Q: The target is a YkuD domain-containing protein from unclassified Cyanobacteriota, possibly just one domain of it: MGMSYMLTFFMDLRPSNTLLEGRMILTKNGELIDIYRATSGSVGNQDRDDTDSKGRGAIPATMEVGLKNYWVETKAIPMPNKKGIEGNFYAIKPFTVSVGGVQRGDFGVHADANVPGSAGCIVLPPDGNGWKVFQERMRDISKEGVGRVPLQVVYW

The starting binder is a nanobody, numbered sequentially along its chain: EVQLVESGGGLVQPGGSLRLSCTASGMIYRILQMGWYRQAPGNQRELAATIYIGDQTLYADSVKGRFTISRDKNTVYLQMNSLKPEDTAVYYCHLLFLDRSLDAGFYWGQGTQVTVSS

Co-folded model of the target and the binder:
């Protein structure tokens, strides 16, 4: 309890011809640790009604799928040869959710490698230090014996 | 250019109740969190309770079941029931927010004294 971490991902979903970008923040005991540039979903598929679009839309909001929170696993899964990831992958649980009668899943946090955006994973742009810092934080949290961090996904 | 206005502290007998409030105003695009931290003399400041943008809450173990945090727009409330002498502290409102550039900022309130004593 004295070492409670929280991740919050938020984005203003709307119709767009360009990749929309939001933010993900990390707090510890309610105090800000980091803020990251982040996005979810692909160009043209980041509207509010796209969260039930398997393989295209943003990760569904936590409230939309009836969850208290998702969880981000703090131990990386190395996927150096997985196209679209090409590096560390931090799994998001639960593995599958239902939104508007559609099953979606296999979400994670990883770098935005080759094509801007994602099929639903929360991705951090490769430019700047955000992805490096996120990985350092997850490693440090894992070393504290914390295997998962709660994740809130909130859209406006 | 952000202001926090705290109220509701005071002196109360053990077993009593108090309700703290804190209103945020100024150049705020989105409120990410509001919460309450407390500091007793000779101690480090510690979290009492916080409420996140998605309405999930976090409580310190020492107050769980006795304190309830809630938020209405830009105002956060802490309902403190079954107060004990060890709850005696200065309670600070905490705001975590985004500006319109999506930069994060935070503010601490000036603090309000809560004293639980017979």

Where does it sit?

A: Its three CDR loops and some framework residues cover target strands bearing Met6, Phe10, Ile25, Leu32 and Val154, along with loop residues including Asn29, Gly30 and Trp156. All structures and binding effects here are computed, not measured.

Q: What comes of swapping glutamine 56 to glutamate in CDR2?

A: Predicted affinity falls. Glutamate still lies against the target's Met6 and Lys68, but the hydrogen bond to Asn69 goes. The nearby lysine apparently offers the new charge too little compensation.

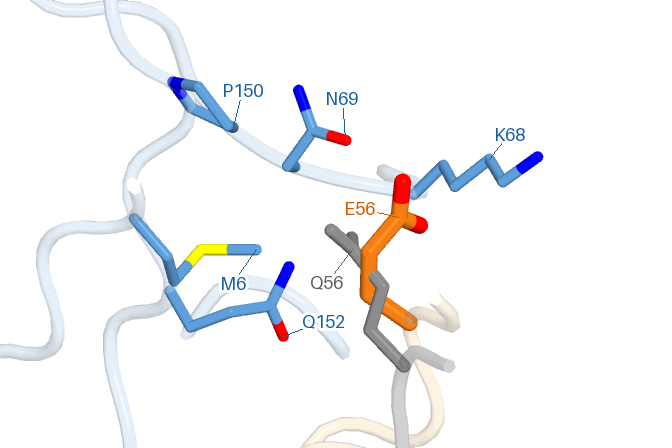
Glutamine 56 to glutamate near Met6, Lys68 and Asn69, with the old side chain gray, the new orange and target residues blue. The close-ups each come from a single predicted structure, whose polar contacts are dashed; the text goes by what most predictions agree on, which may be fewer bonds.

Q: And leucine 96 to tryptophan, in CDR3?

A: That is predicted to be very damaging. Leucine touches the target's Leu32; tryptophan also reaches Thr27, Gly30 and Glu31, while binder Gln56 loses its bond to Asn69. The large ring may crowd the interface.

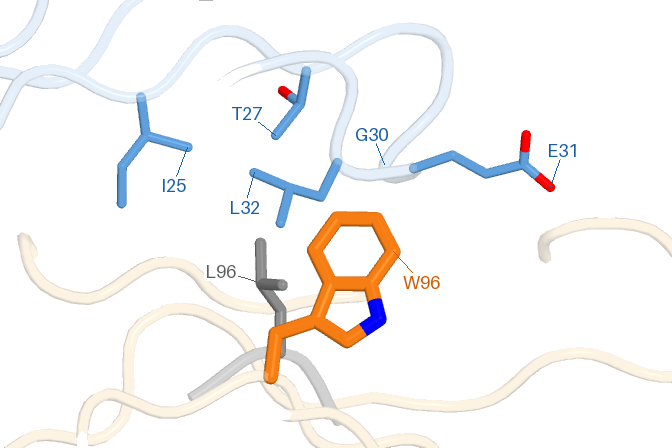
Leucine 96 to tryptophan among target Thr27, Gly30, Glu31 and Leu32.

Q: Alanine 104 to leucine, in the same loop?

A: It is predicted to be tolerated, with no clear gain. Leucine rests on the target's Leu32 and Ile35, which alanine only grazes. Other contacts come and go, including lost packing on target Ile25 and Arg23, perhaps cancelling the benefit.

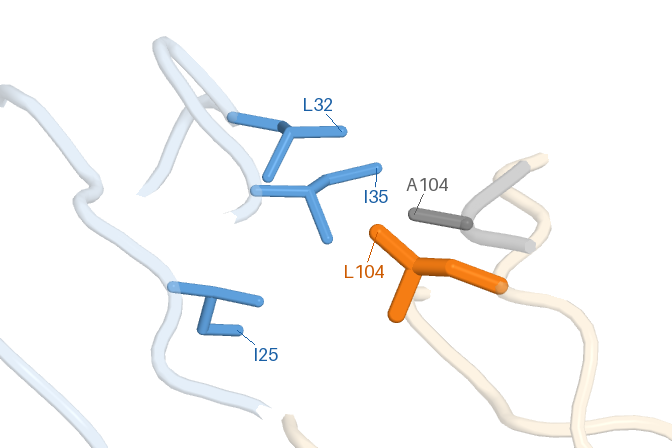
Alanine 104 to leucine beside target Ile25, Leu32 and Ile35.

Q: Suppose a candidate pairs leucine 58 to isoleucine in CDR2 with glycine 105 to glutamate in CDR3?

A: It is a poorer predicted binder. Position 58 keeps the target's Ser4 but loses Asn29, and 105 makes no lasting contact either way. Replacing a flexible glycine might strain the loop, but the two effects aren't separated.

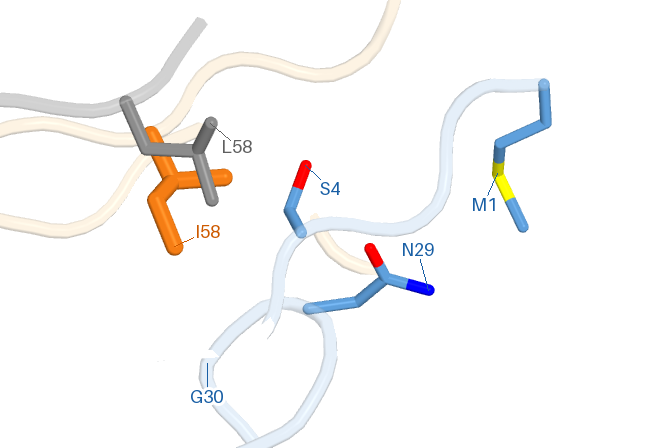
Leucine 58 to isoleucine near target Ser4 and Asn29.

Q: What about tyrosine 52 to glycine in CDR2, with leucine 102 to isoleucine in CDR3?

A: Predicted affinity falls sharply. The original residues lean on the target's Met6 and Arg23 respectively, but this candidate cannot be placed reliably, so its contacts are unknown. Removing an entire aromatic ring is the likelier cause, though unproven.

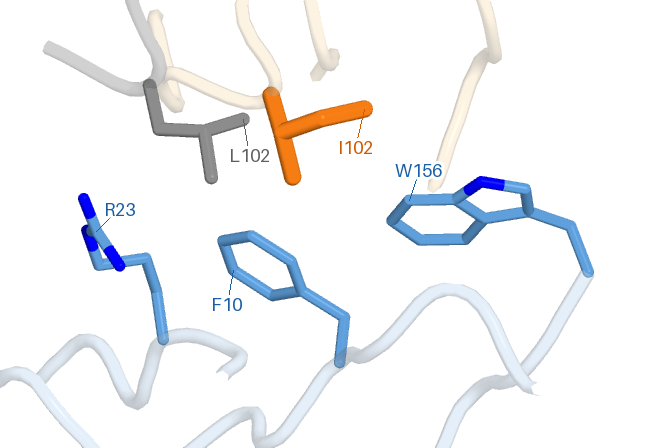
Leucine 102 to isoleucine with target Phe10, Arg23 and Trp156.

Q: Glycine 54 to proline, in CDR2?

A: The swap is predicted to be damaging. Glycine skims the target's Gln152 and Val154, whereas proline meets Met63, and binder Gln56 loses its bond to Asn69. Proline's rigid backbone may reshape the loop unfavorably.

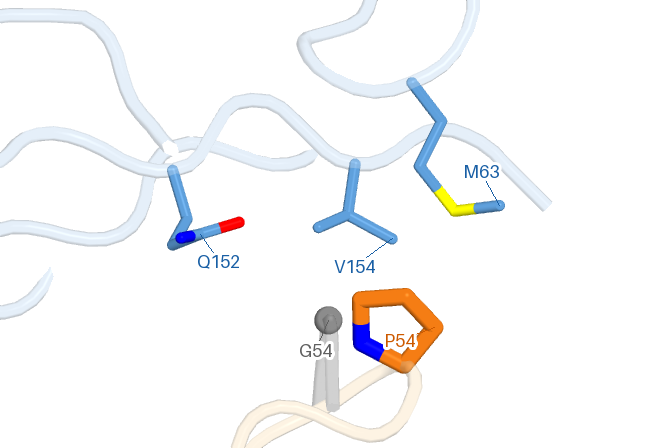
Glycine 54 to proline near target Met63, Gln152 and Val154.

Q: How does CDR3 take leucine 96 to serine plus leucine 98 to alanine?

A: Predicted affinity drops. Serine lets go of the target's Leu32, while alanine still touches Phe10. Both swaps remove hydrophobic bulk, and new contacts from binder Leu102 to Phe10 and Gly22 seem not to replace it.

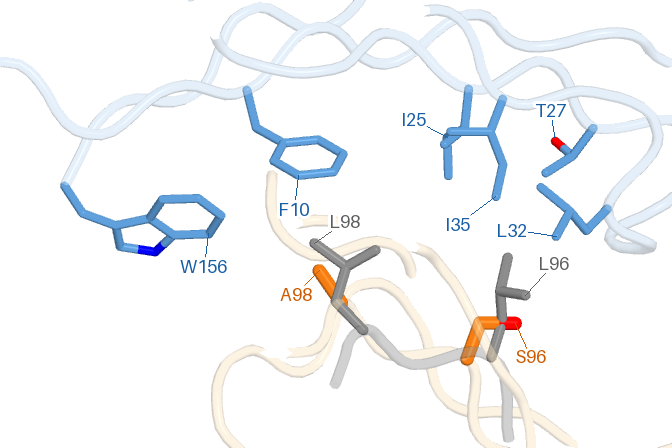
Leucine 96 to serine and leucine 98 to alanine, with target Phe10, Ile25 and Leu32.

Q: And leucine 58 to isoleucine together with aspartate 99 to threonine in CDR3?

A: This is a better predicted binder and becomes the running best. Ile58 loses the target's Asn29 and only brushes Ser4, and neither residue at 99 holds a contact. Binder Tyr52 gains hydrogen bonds to Thr27 and the Gly30 backbone, while binder Gln33 loses its bond to Gly30. The benefit may be indirect. Since Ile58 also appears in a poorer candidate, its partner swap seems to matter, but neither is tested alone.

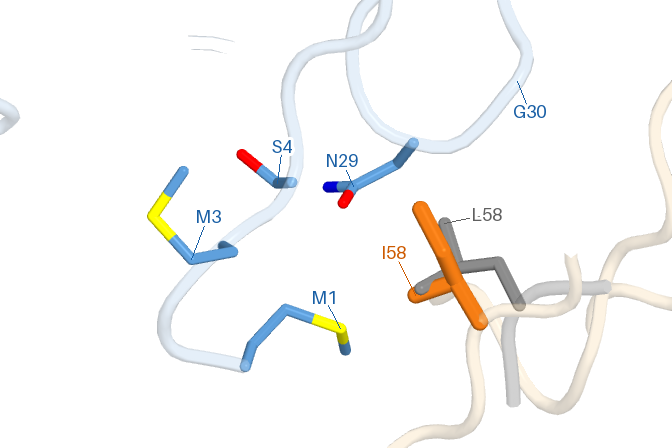
Leucine 58 to isoleucine beside target Met1, Ser4 and Asn29.

Q: On that background, glutamine 33 to asparagine in CDR1?

A: Predicted affinity rises, and the swap joins the running best. Glutamine now merely touches the target's Gly30, whereas asparagine hydrogen-bonds to its backbone, a role binder Tyr52 gives up. One carbon shorter, the amide probably fits the distance better. Binder Ala104 also settles against target Leu32.

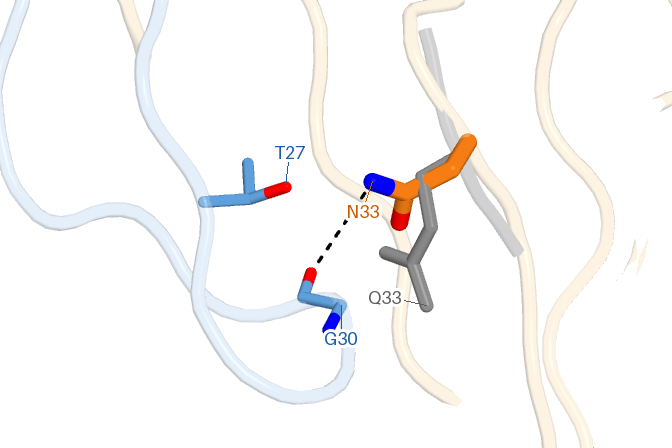
Glutamine 33 to asparagine facing target Thr27 and Gly30.

Q: Isoleucine 53 to tyrosine, in CDR2?

A: Predicted affinity is about unchanged, so isoleucine stays. Both side chains lie across the target's Val154 and Trp156, suggesting room for a ring but no reward for one.

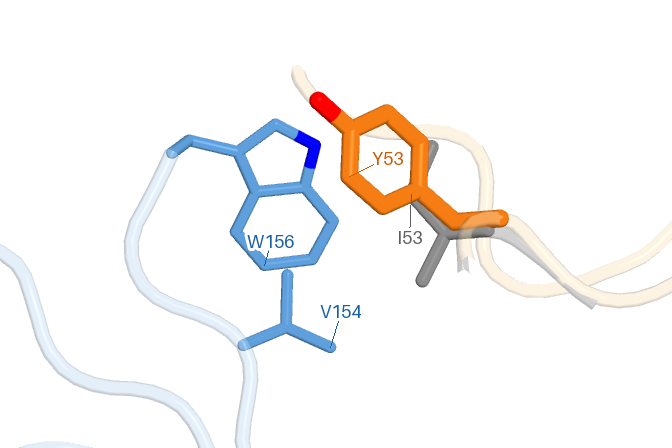
Isoleucine 53 to tyrosine against target Val154 and Trp156.

Q: What about asparagine 33 to leucine?

A: That makes a much poorer predicted binder. Leucine is similar in size and touches the target's Gly30, but its side chain cannot hydrogen-bond. It probably leaves a backbone polar group covered and unpartnered. Binder Leu102 and Ala104 also lose contacts.

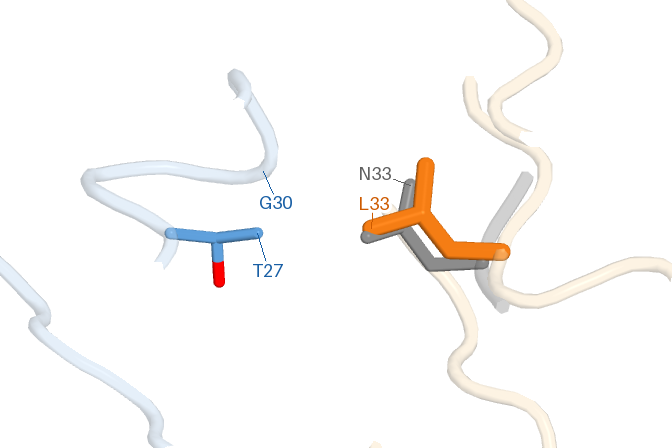
Asparagine 33 to leucine beside target Thr27 and Gly30.

Q: Isoleucine 31 to leucine in CDR1, combined with leucine 96 to serine?

A: The pair is predicted to be damaging. Position 31 stays at the fringe of the target's Trp156. Serine does reach target Leu32 here, but offers little nonpolar surface. Both candidates with Ser96 fare worse, which casts suspicion on it without isolating it.

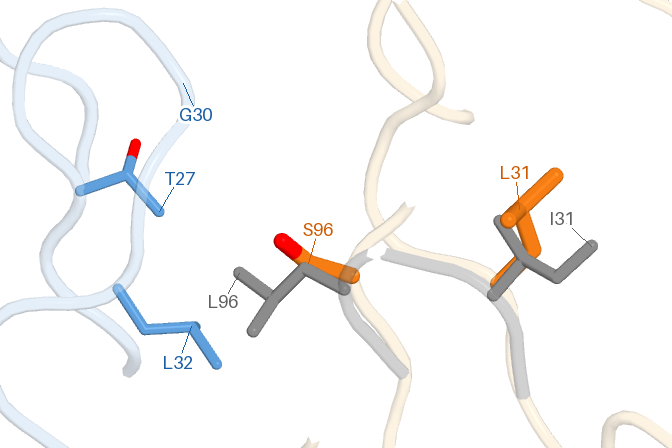
Isoleucine 31 to leucine and leucine 96 to serine, with target Thr27, Gly30 and Leu32.

Q: And arginine 30 to aspartate in CDR1, with glutamine 56 to glutamate?

A: Predicted affinity falls. Arginine spans the target's Phe10 and Trp156; aspartate hydrogen-bonds to Trp156 but loses Phe10. Glu56 bonds to Asn69, giving up Gln152 and a bond to the Lys68 backbone. Glutamate is unfavorable alone in the starting design, so aspartate's share is uncertain.

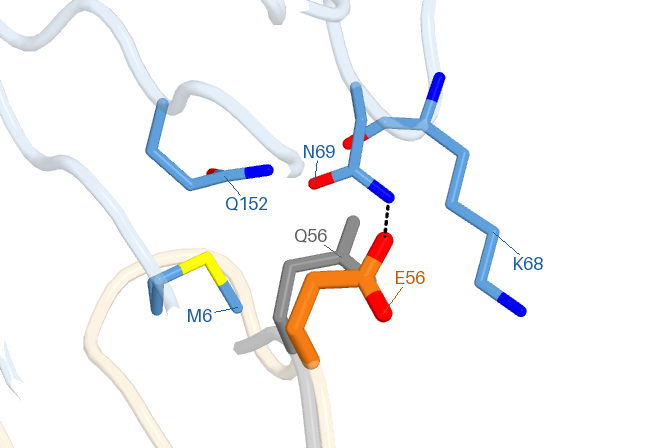
Glutamine 56 to glutamate among target Met6, Lys68, Asn69 and Gln152.

Q: Threonine 50 to lysine in CDR2, with alanine 104 to methionine?

A: Together they are predicted to be severely damaging. Lysine presses on the target's Gly30, which threonine hardly reaches, and methionine extends from target Leu32 to Ile25 and Ile35. The nanobody shifts, and its framework Tyr37 and Leu47 lose target Asn29. Since leucine at 104 is tolerated earlier, the long, charged lysine is the stronger suspect.

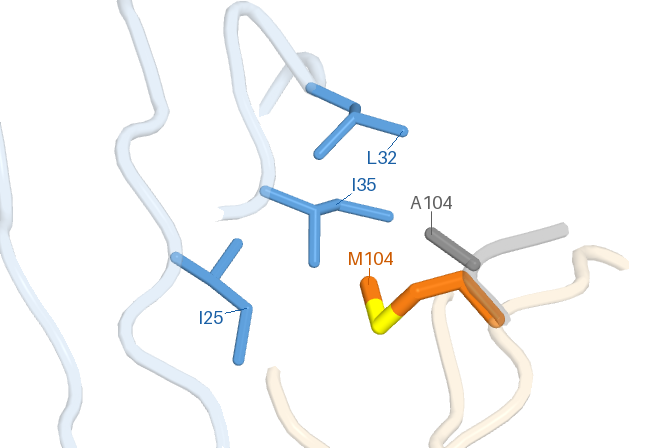
Alanine 104 to methionine near target Ile25, Leu32 and Ile35.

Q: Isoleucine 53 to threonine?

A: It is predicted to be tolerated, but doesn't displace the running best. Threonine keeps the target's Val154 and Trp156 and adds a hydrogen bond to the latter, possibly offsetting its smaller hydrophobic surface.

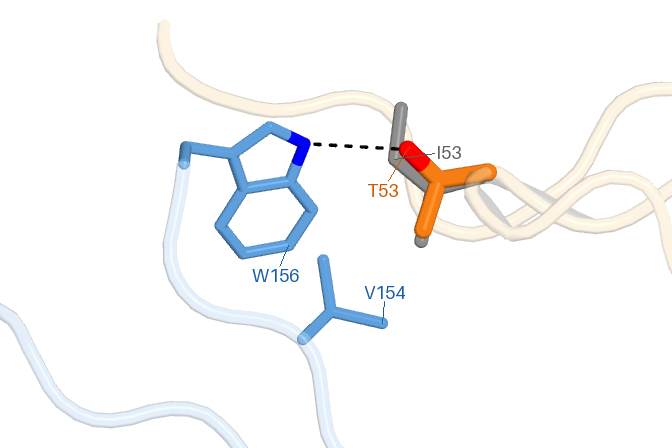
Isoleucine 53 to threonine next to target Val154 and Trp156.

Q: And leucine 32 to glutamate in CDR1, with glutamine 56 to lysine?

A: This candidate is a poorer predicted binder. Glu32 keeps the target's Ile25 and bonds to Thr8, but brings charge to a largely hydrophobic patch. Lys56 bonds to Asn69 yet loses target Lys68, perhaps through repulsion. Either could be responsible.

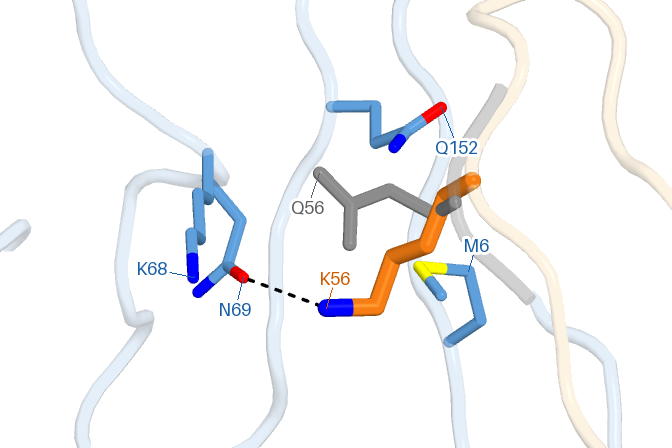
Glutamine 56 to lysine with target Met6, Lys68, Asn69 and Gln152.

Q: Which design comes out best overall?

A: The one carrying glutamine 33 to asparagine, leucine 58 to isoleucine and aspartate 99 to threonine. It is a far better predicted binder than the start, with a confidently modelled interface.

Its sequence is: EVQLVESGGGLVQPGGSLRLSCTASGMIYRILNMGWYRQAPGNQRELAATIYIGDQTIYADSVKGRFTISRDKNTVYLQMNSLKPEDTAVYYCHLLFLTRSLDAGFYWGQGTQVTVSS

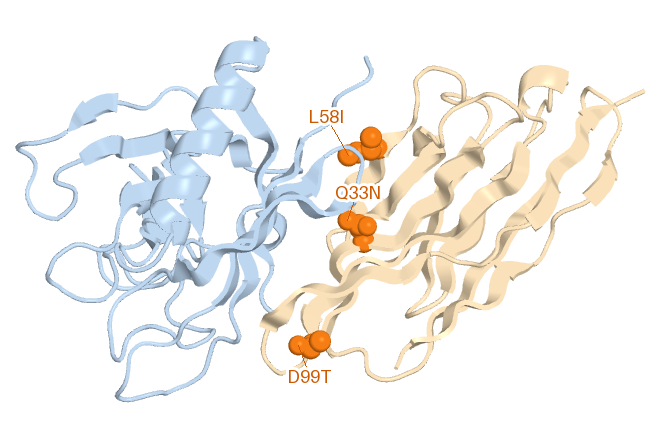
The whole final complex, with the target pale blue, the binder pale orange and the changed side chains as orange spheres.

Q: So what does this target want from a binder?

A: The predictions favor a short amide at binder position 33, bonded to the target's Gly30 backbone, with framework Tyr37 and Leu47 holding Asn29. They favor neutral glutamine at 56 and, less certainly, tyrosine at 52, which meets the target's Met6 and Thr27. Binder leucines 32, 96, 98 and 102 cover the target's Ile25, Leu32 and Phe10, while binder Arg30 lies on Phe10 and Trp156. Ile58 and Thr99 are supported only as a pair. Position 53 accepts varied side chains, and 104 accepts alanine or leucine.

The predictions argue against leucine at 33, tryptophan at 96, proline at 54 and glutamate at 56. Evidence from paired swaps also discourages shrinking 52, 96 or 98, or adding charge at 32 or 50. Here, a well-fitted side chain seems to count for more than one that simply touches more of the target.